Client: The target is an N-acetyltransferase domain-containing protein from Bacillaceae: MMKAQIRLGNEDDIKTAYKLMREAFEEYRVLEIPSSAIDEPVDFLLNSFKNGTEKVILCLVNGIPLGSSRFTLREDSLYFSRVSVPPYARGRGLAKSMLSWLENHAEE

The starting minibinder is: MKIFGTIELPSPKTGGYVTVIFEIDKNQTATSAEATEPLSEAQVKSIAKEVEDYWGDKSELNKLLLSLLEELLKNKKN

The two are predicted to dock like this:
Amino acid sequence: MMKAQIRLGNEDDIKTAYKLMREAFEEYRVLEIPSSAIDEPVDFLLNSFKNGTEKVILCLVNGIPLGSSRFTLREDSLYFSRVSVPPYARGRGLAKSMLSWLENHAEE
Amino acid sequence: MKIFGTIELPSPKTGGYVTVIFEIDKNQTATSAEATEPLSEAQVKSIAKEVEDYWGDKSELNKLLLSLLEELLKNKKN
């Protein structure tokens, strides 16, 4: 039994990753200039995943998806975006853990 | 390998988007940051909220947020 796990997402995980992004970014709607995440359609993420432009990670705590992020690998760099932790999952270091996973993944 | 974070925001100036790209080191501190155009205060507040709201505990938040804001200010007259 694991308390937290971070892994690469597959196509079946795209709806979950999108839902986590929507939940994390919804509070931005009240800002004068909200993140572009609030207007991103799910098909944009699915297409980016299917065409290989972006990869997705999930952060699961006791099997429950509580965080997500995306990244692209280049020859000498990793670019990440859409770090997503919904309000009810914050304060647990999940975004820090996802960034650490990405750093380790970049070193492989 | 270098690790970059990206944040994308609407640009009222162009009607499109502005992208902020920042490099992080192994301490999750921003060591450089650039924007594809100069940022407004409202855009900086949106960036700050994104970093503040879900990027970790308070001590790590202070490191990343402060370093990112410091790097972004280098692209504007202080």

Where do they meet?

Consultant: The binder's first strand pairs with the target's strand around Leu78 to Phe80 and continues past target Ser36. A binder helix lies along target Phe25, Tyr28, Ile33 and Val83. All structures and outcomes here are computed, not measured, with each effect taken from comparing predicted interfaces.

Client: Each replacement is in the binder and is judged against the running best. What does Leu9 to Thr do?

Consultant: It ranks lower. Leu9, on the first strand, grazes target Ile33 through Ser36, while Thr only brushes Ile33. Neighbouring Glu8 loses backbone pairing with target Ser36, so Leu may help seat this stretch.

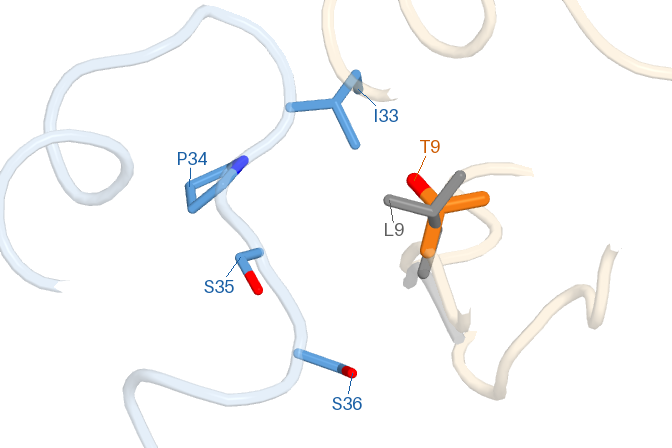
Leu9 to Thr near target Ile33 to Ser36, with the old side chain gray, the new orange and target residues blue. Here and below, any dashes link polar atoms that lie close in one sampled model; the text follows the consensus of the predictions, so the two can differ.

Client: Ile24 to Lys, with Ser46 to Asp?

Consultant: Predicted binding is greatly reduced, and no reliable complex emerges. Ile24, on the second strand, rested against target Phe80, and helix residue Ser46 hydrogen-bonded to the target's Ile33 backbone. A new charge could be unwelcome at either spot.

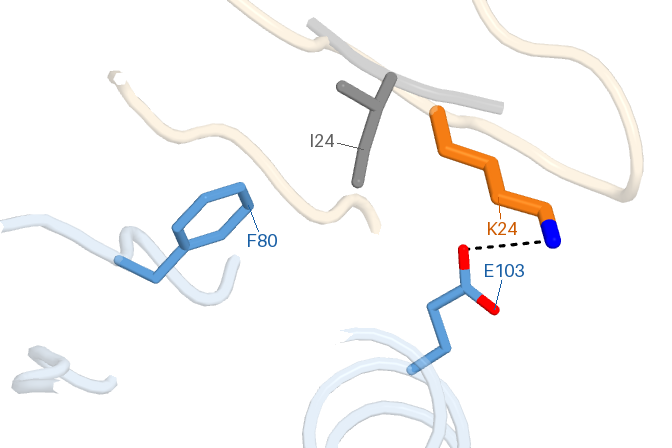
Ile24 to Lys, with target Phe80 and Glu103.

Client: Trp55 to Phe?

Consultant: Predicted binding is essentially unchanged. This helix position trades target Phe80, Val83 and Ala95 for Leu99, so a smaller ring apparently still finds enough hydrophobic surface.

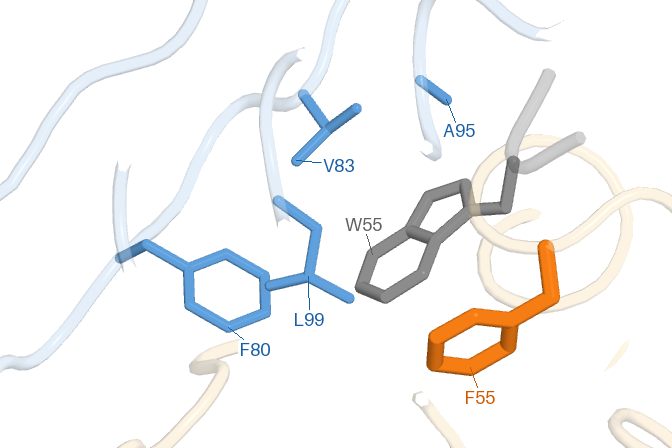
Trp55 to Phe, with target Phe80, Val83, Ala95 and Leu99.

Client: Pro12 to Met?

Consultant: That variant is inferior by the score. Both loop residues touch target Ile33, so contacts don't explain it. Proline's rigidity may matter.

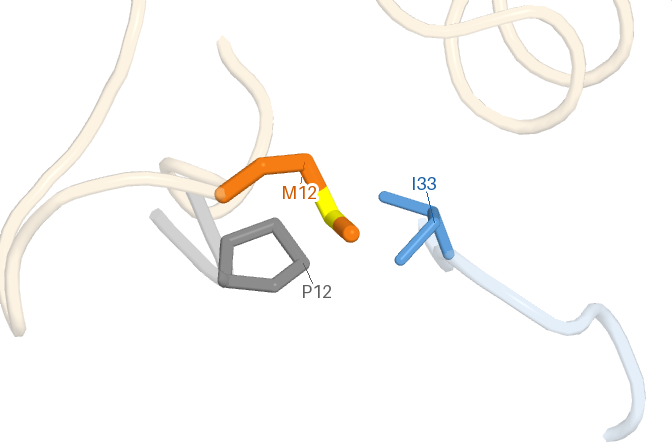
Pro12 to Met beside target Ile33.

Client: Asp53 to Ser?

Consultant: It ranks about level. The helix gives up a salt bridge to target Arg90, but escapes the like charge of target Glu27 and hydrogen-bonds to target Tyr28. These effects may cancel.

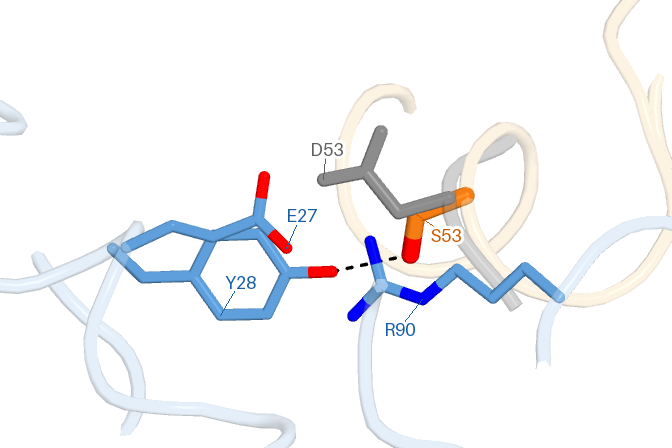
Asp53 to Ser, with target Glu27, Tyr28 and Arg90.

Client: Met1 to Trp, with Glu60 to Gln?

Consultant: Predicted binding is reduced. Trp keeps the terminal Met's contacts and adds a hydrogen bond to the target's Ala106 backbone, while loop residue Gln60 just reaches target Lys96. However, binder Pro10 and Pro12 leave target Ile33. Neither replacement can be singled out.

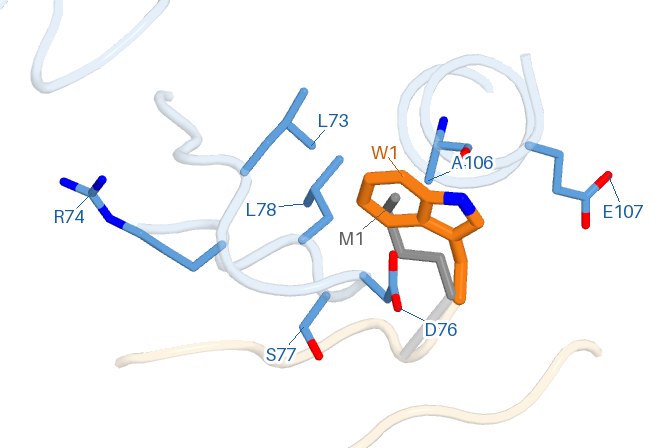
Met1 to Trp, with target Leu73, Asp76, Ser77 and Ala106.

Client: Ile3 to Gln, with Lys49 to Glu?

Consultant: The ranking hardly moves. On the first strand, Gln3 loses target Leu78, keeps Phe80 and Glu103, and hydrogen-bonds to the Leu99 backbone. In the helix, Glu49 forfeits the salt bridge to target Glu27 but still lies against Tyr28 and Leu31. The new bond may offset the losses.

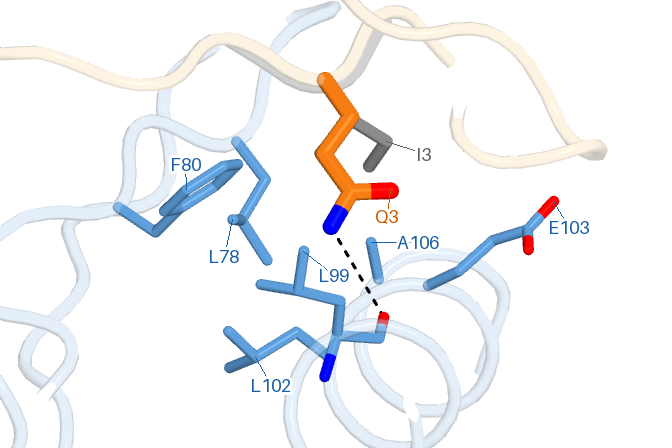
Ile3 to Gln, with target Leu78, Phe80, Leu99 and Glu103.

Client: Ala42 to Thr, with Glu60 to Arg?

Consultant: This pair ranks lower. Helix position 42 still meets target Glu32 and Ile33, and position 60 has no lasting contact either way, leaving the cause unclear.

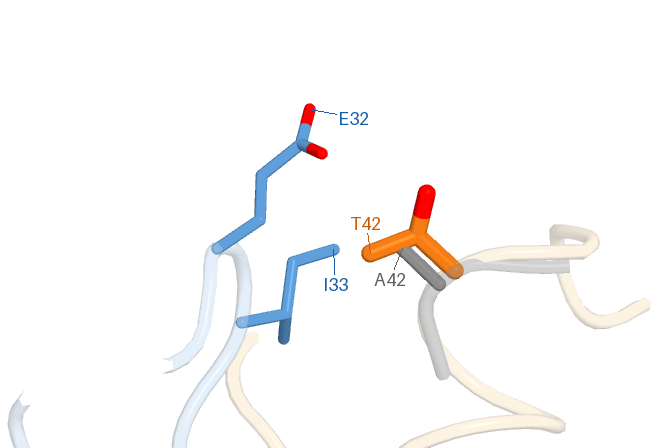
Ala42 to Thr, with target Glu32 and Ile33.

Client: Glu8 to Gln, with Ser46 to Gln?

Consultant: Predicted binding is reduced. Glu8 held target Ser36 through both backbone and side chain, whereas Gln8 retains only a backbone hydrogen bond. Gln46 loses serine's bond to the target's Ile33 backbone. Either loss could loosen the hold on this region.

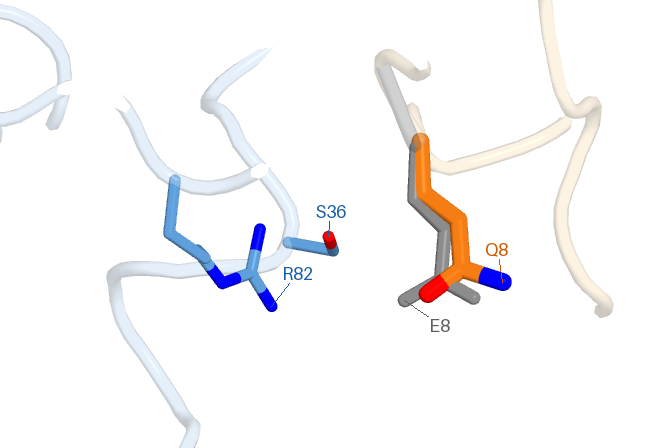
Glu8 to Gln, with target Ser36 and Arg82.

Client: Phe4 to Tyr, with Tyr54 to Phe?

Consultant: They leave predicted binding about unchanged. Tyr4 preserves the strand pairing and the contacts with target Ser77 and Tyr79. In the helix, Phe54 loses the hydrogen bond to the target's Val83 backbone but adds contact with target Ala24 and Arg90, perhaps compensating.

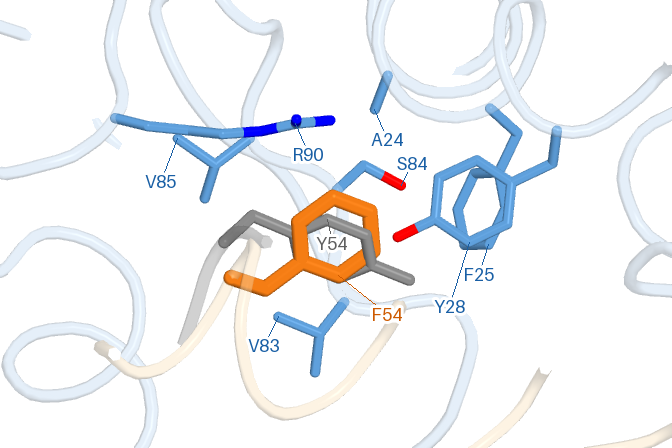
Tyr54 to Phe, with target Ala24, Phe25, Val83 and Arg90.

Client: Phe4 to His, with Glu50 to Gly?

Consultant: The variant ranks far lower, with no dependable placement on the target. Phe4 lay against target Tyr79, and Glu50 against target Phe25 and Tyr28. His is more polar, while Gly removes a side chain and can destabilize a helix, so either might be responsible.

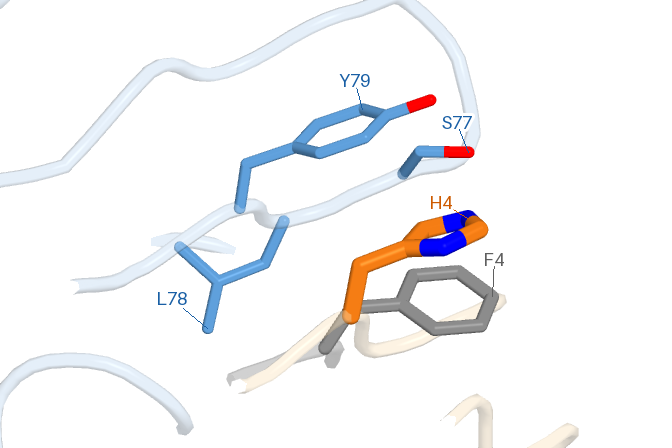
Phe4 to His, with target Ser77, Leu78 and Tyr79.

Client: Asp25 to Leu, with Gln28 to Ile?

Consultant: That is far inferior by the score, and the binding arrangement becomes uncertain. Of these loop residues, Asp25 only skimmed target Glu103, but Gln28 hydrogen-bonded to target Ser100 and the Lys96 backbone. An Ile side chain cannot make those bonds, a plausible but unisolated cause.

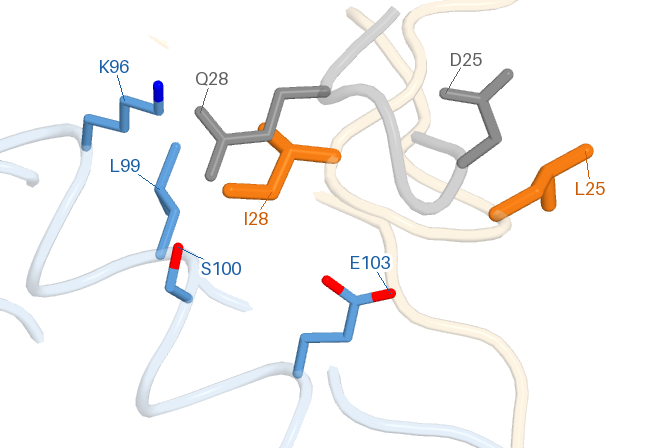
Gln28 to Ile and Asp25 to Leu, with target Lys96, Ser100 and Glu103.

Client: Tyr54 to Lys?

Consultant: Predicted binding is improved, and this becomes the running best. Lys keeps contact with target Phe25 and Val83 and the hydrogen bond to the Val83 backbone, but drops Ser84 and Val85. Its flexible chain may fit more easily than a ring, though the contacts don't explain the gain.

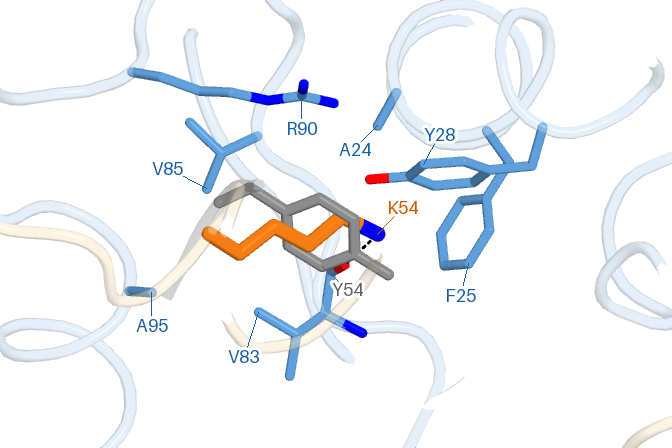
Tyr54 to Lys, with target Phe25, Val83 and Val85.

Client: With Lys54 carried forward, what about Ile3 to Val?

Consultant: It ranks far lower, although Val still touches target Leu78, Phe80 and Glu103. Elsewhere, binder Ile24 loses target Leu99 and binder Trp55 loses target Lys96. Since the longer Gln was tolerated in a paired replacement, reach may matter more here than hydrophobicity.

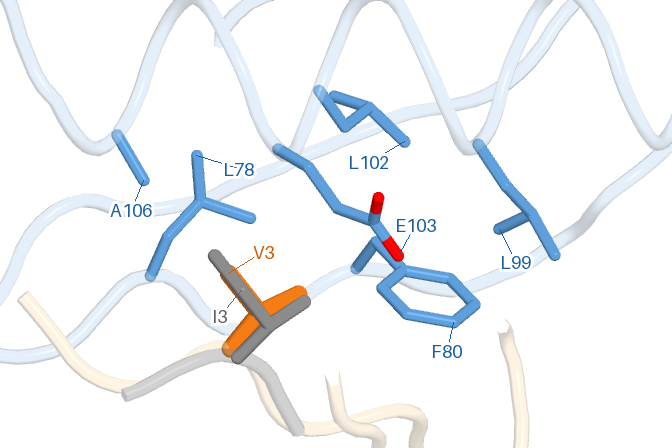
Ile3 to Val, with target Leu78, Phe80 and Glu103.

Client: Pro10 to Tyr, with Trp55 to Phe?

Consultant: This variant is superior by the score, and both replacements join the running best. Pro10 made only glancing contact. Tyr10 pairs its backbone with target Pro34, rests on Pro34 and Ser36, and hydrogen-bonds to target Asp39. Unlike proline, it has a backbone NH to donate. Phe55 keeps target Val83, Ala95 and Lys96 but loses Phe80. Phe55 alone was neutral earlier, which points to Tyr10, although that comparison lacked Lys54.

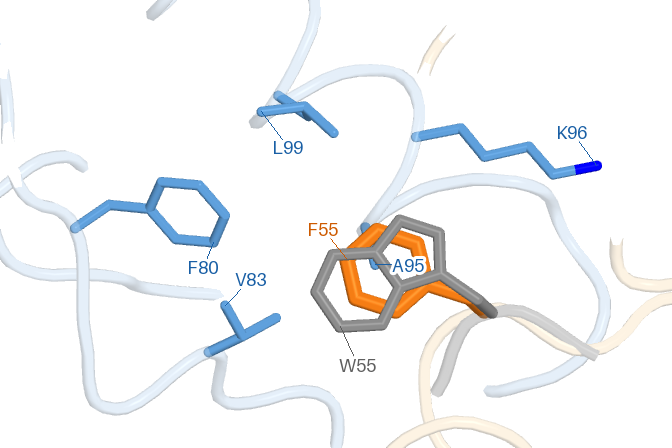
Trp55 to Phe, with target Phe80, Val83, Ala95 and Lys96.

Client: Ile3 to Val, with Phe4 to Lys?

Consultant: Predicted binding is sharply reduced. Val3 loses target Leu78 and Ala106, and Lys4 loses target Ser77 while keeping the strand pairing. The binder shifts, breaking the backbone bonds from its Glu8 to target Ser36. Val3 already fared badly alone, so this says little about Lys4.

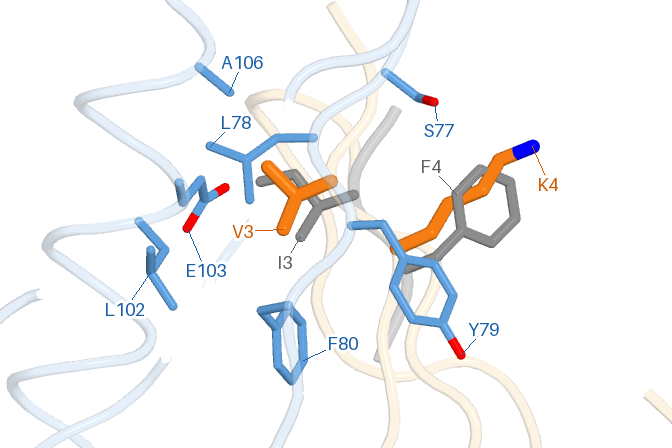
Ile3 to Val and Phe4 to Lys, with target Ser77 to Phe80 and Ala106.

Client: And Phe4 to Lys alone?

Consultant: It ranks far lower, and no convincing complex is predicted. Phe4 covered target Ser77 and Tyr79 while its backbone paired with Leu78 and Phe80. A large aromatic ring probably steadies that pairing better than a flexible, charged chain.

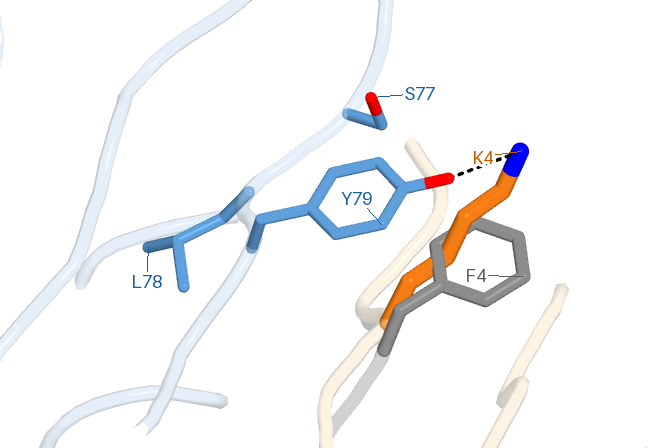
Phe4 to Lys, with target Ser77, Leu78 and Tyr79.

Client: Which design is best overall?

Consultant: The one carrying Tyr10, Lys54 and Phe55. It ranks far higher than the start, and its interface is predicted with confidence: MKIFGTIELYSPKTGGYVTVIFEIDKNQTATSAEATEPLSEAQVKSIAKEVEDKFGDKSELNKLLLSLLEELLKNKKN

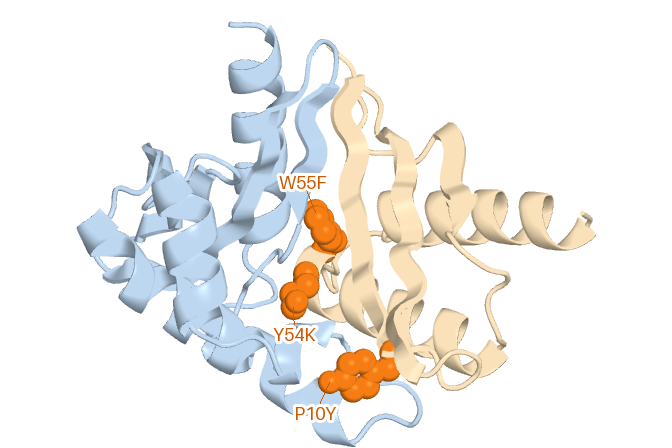
The final complex, with the target pale blue, the binder pale orange and side chains that differ from the start as orange spheres.

Client: So what does this target want from a binder?

Consultant: The predictions favor a strand paired with target Leu78 and Phe80, carrying Ile at position 3 and Phe, or probably Tyr, at 4. Farther along, they favor Glu8, Leu9, Tyr10 and Pro12 against target Ile33 to Asp39. In the helix, they favor Lys54 bonded to the target's Val83 backbone and an aromatic residue at 55, while the salt bridges from positions 49 and 53 look dispensable.

They disfavor Val3, Lys4, Thr9 and Met12. It also seems prudent to keep hydrophobic Ile24, hydrogen-bonding Gln28 and Ser46, and Glu50 against the target's aromatic rings, though that evidence comes only from paired replacements.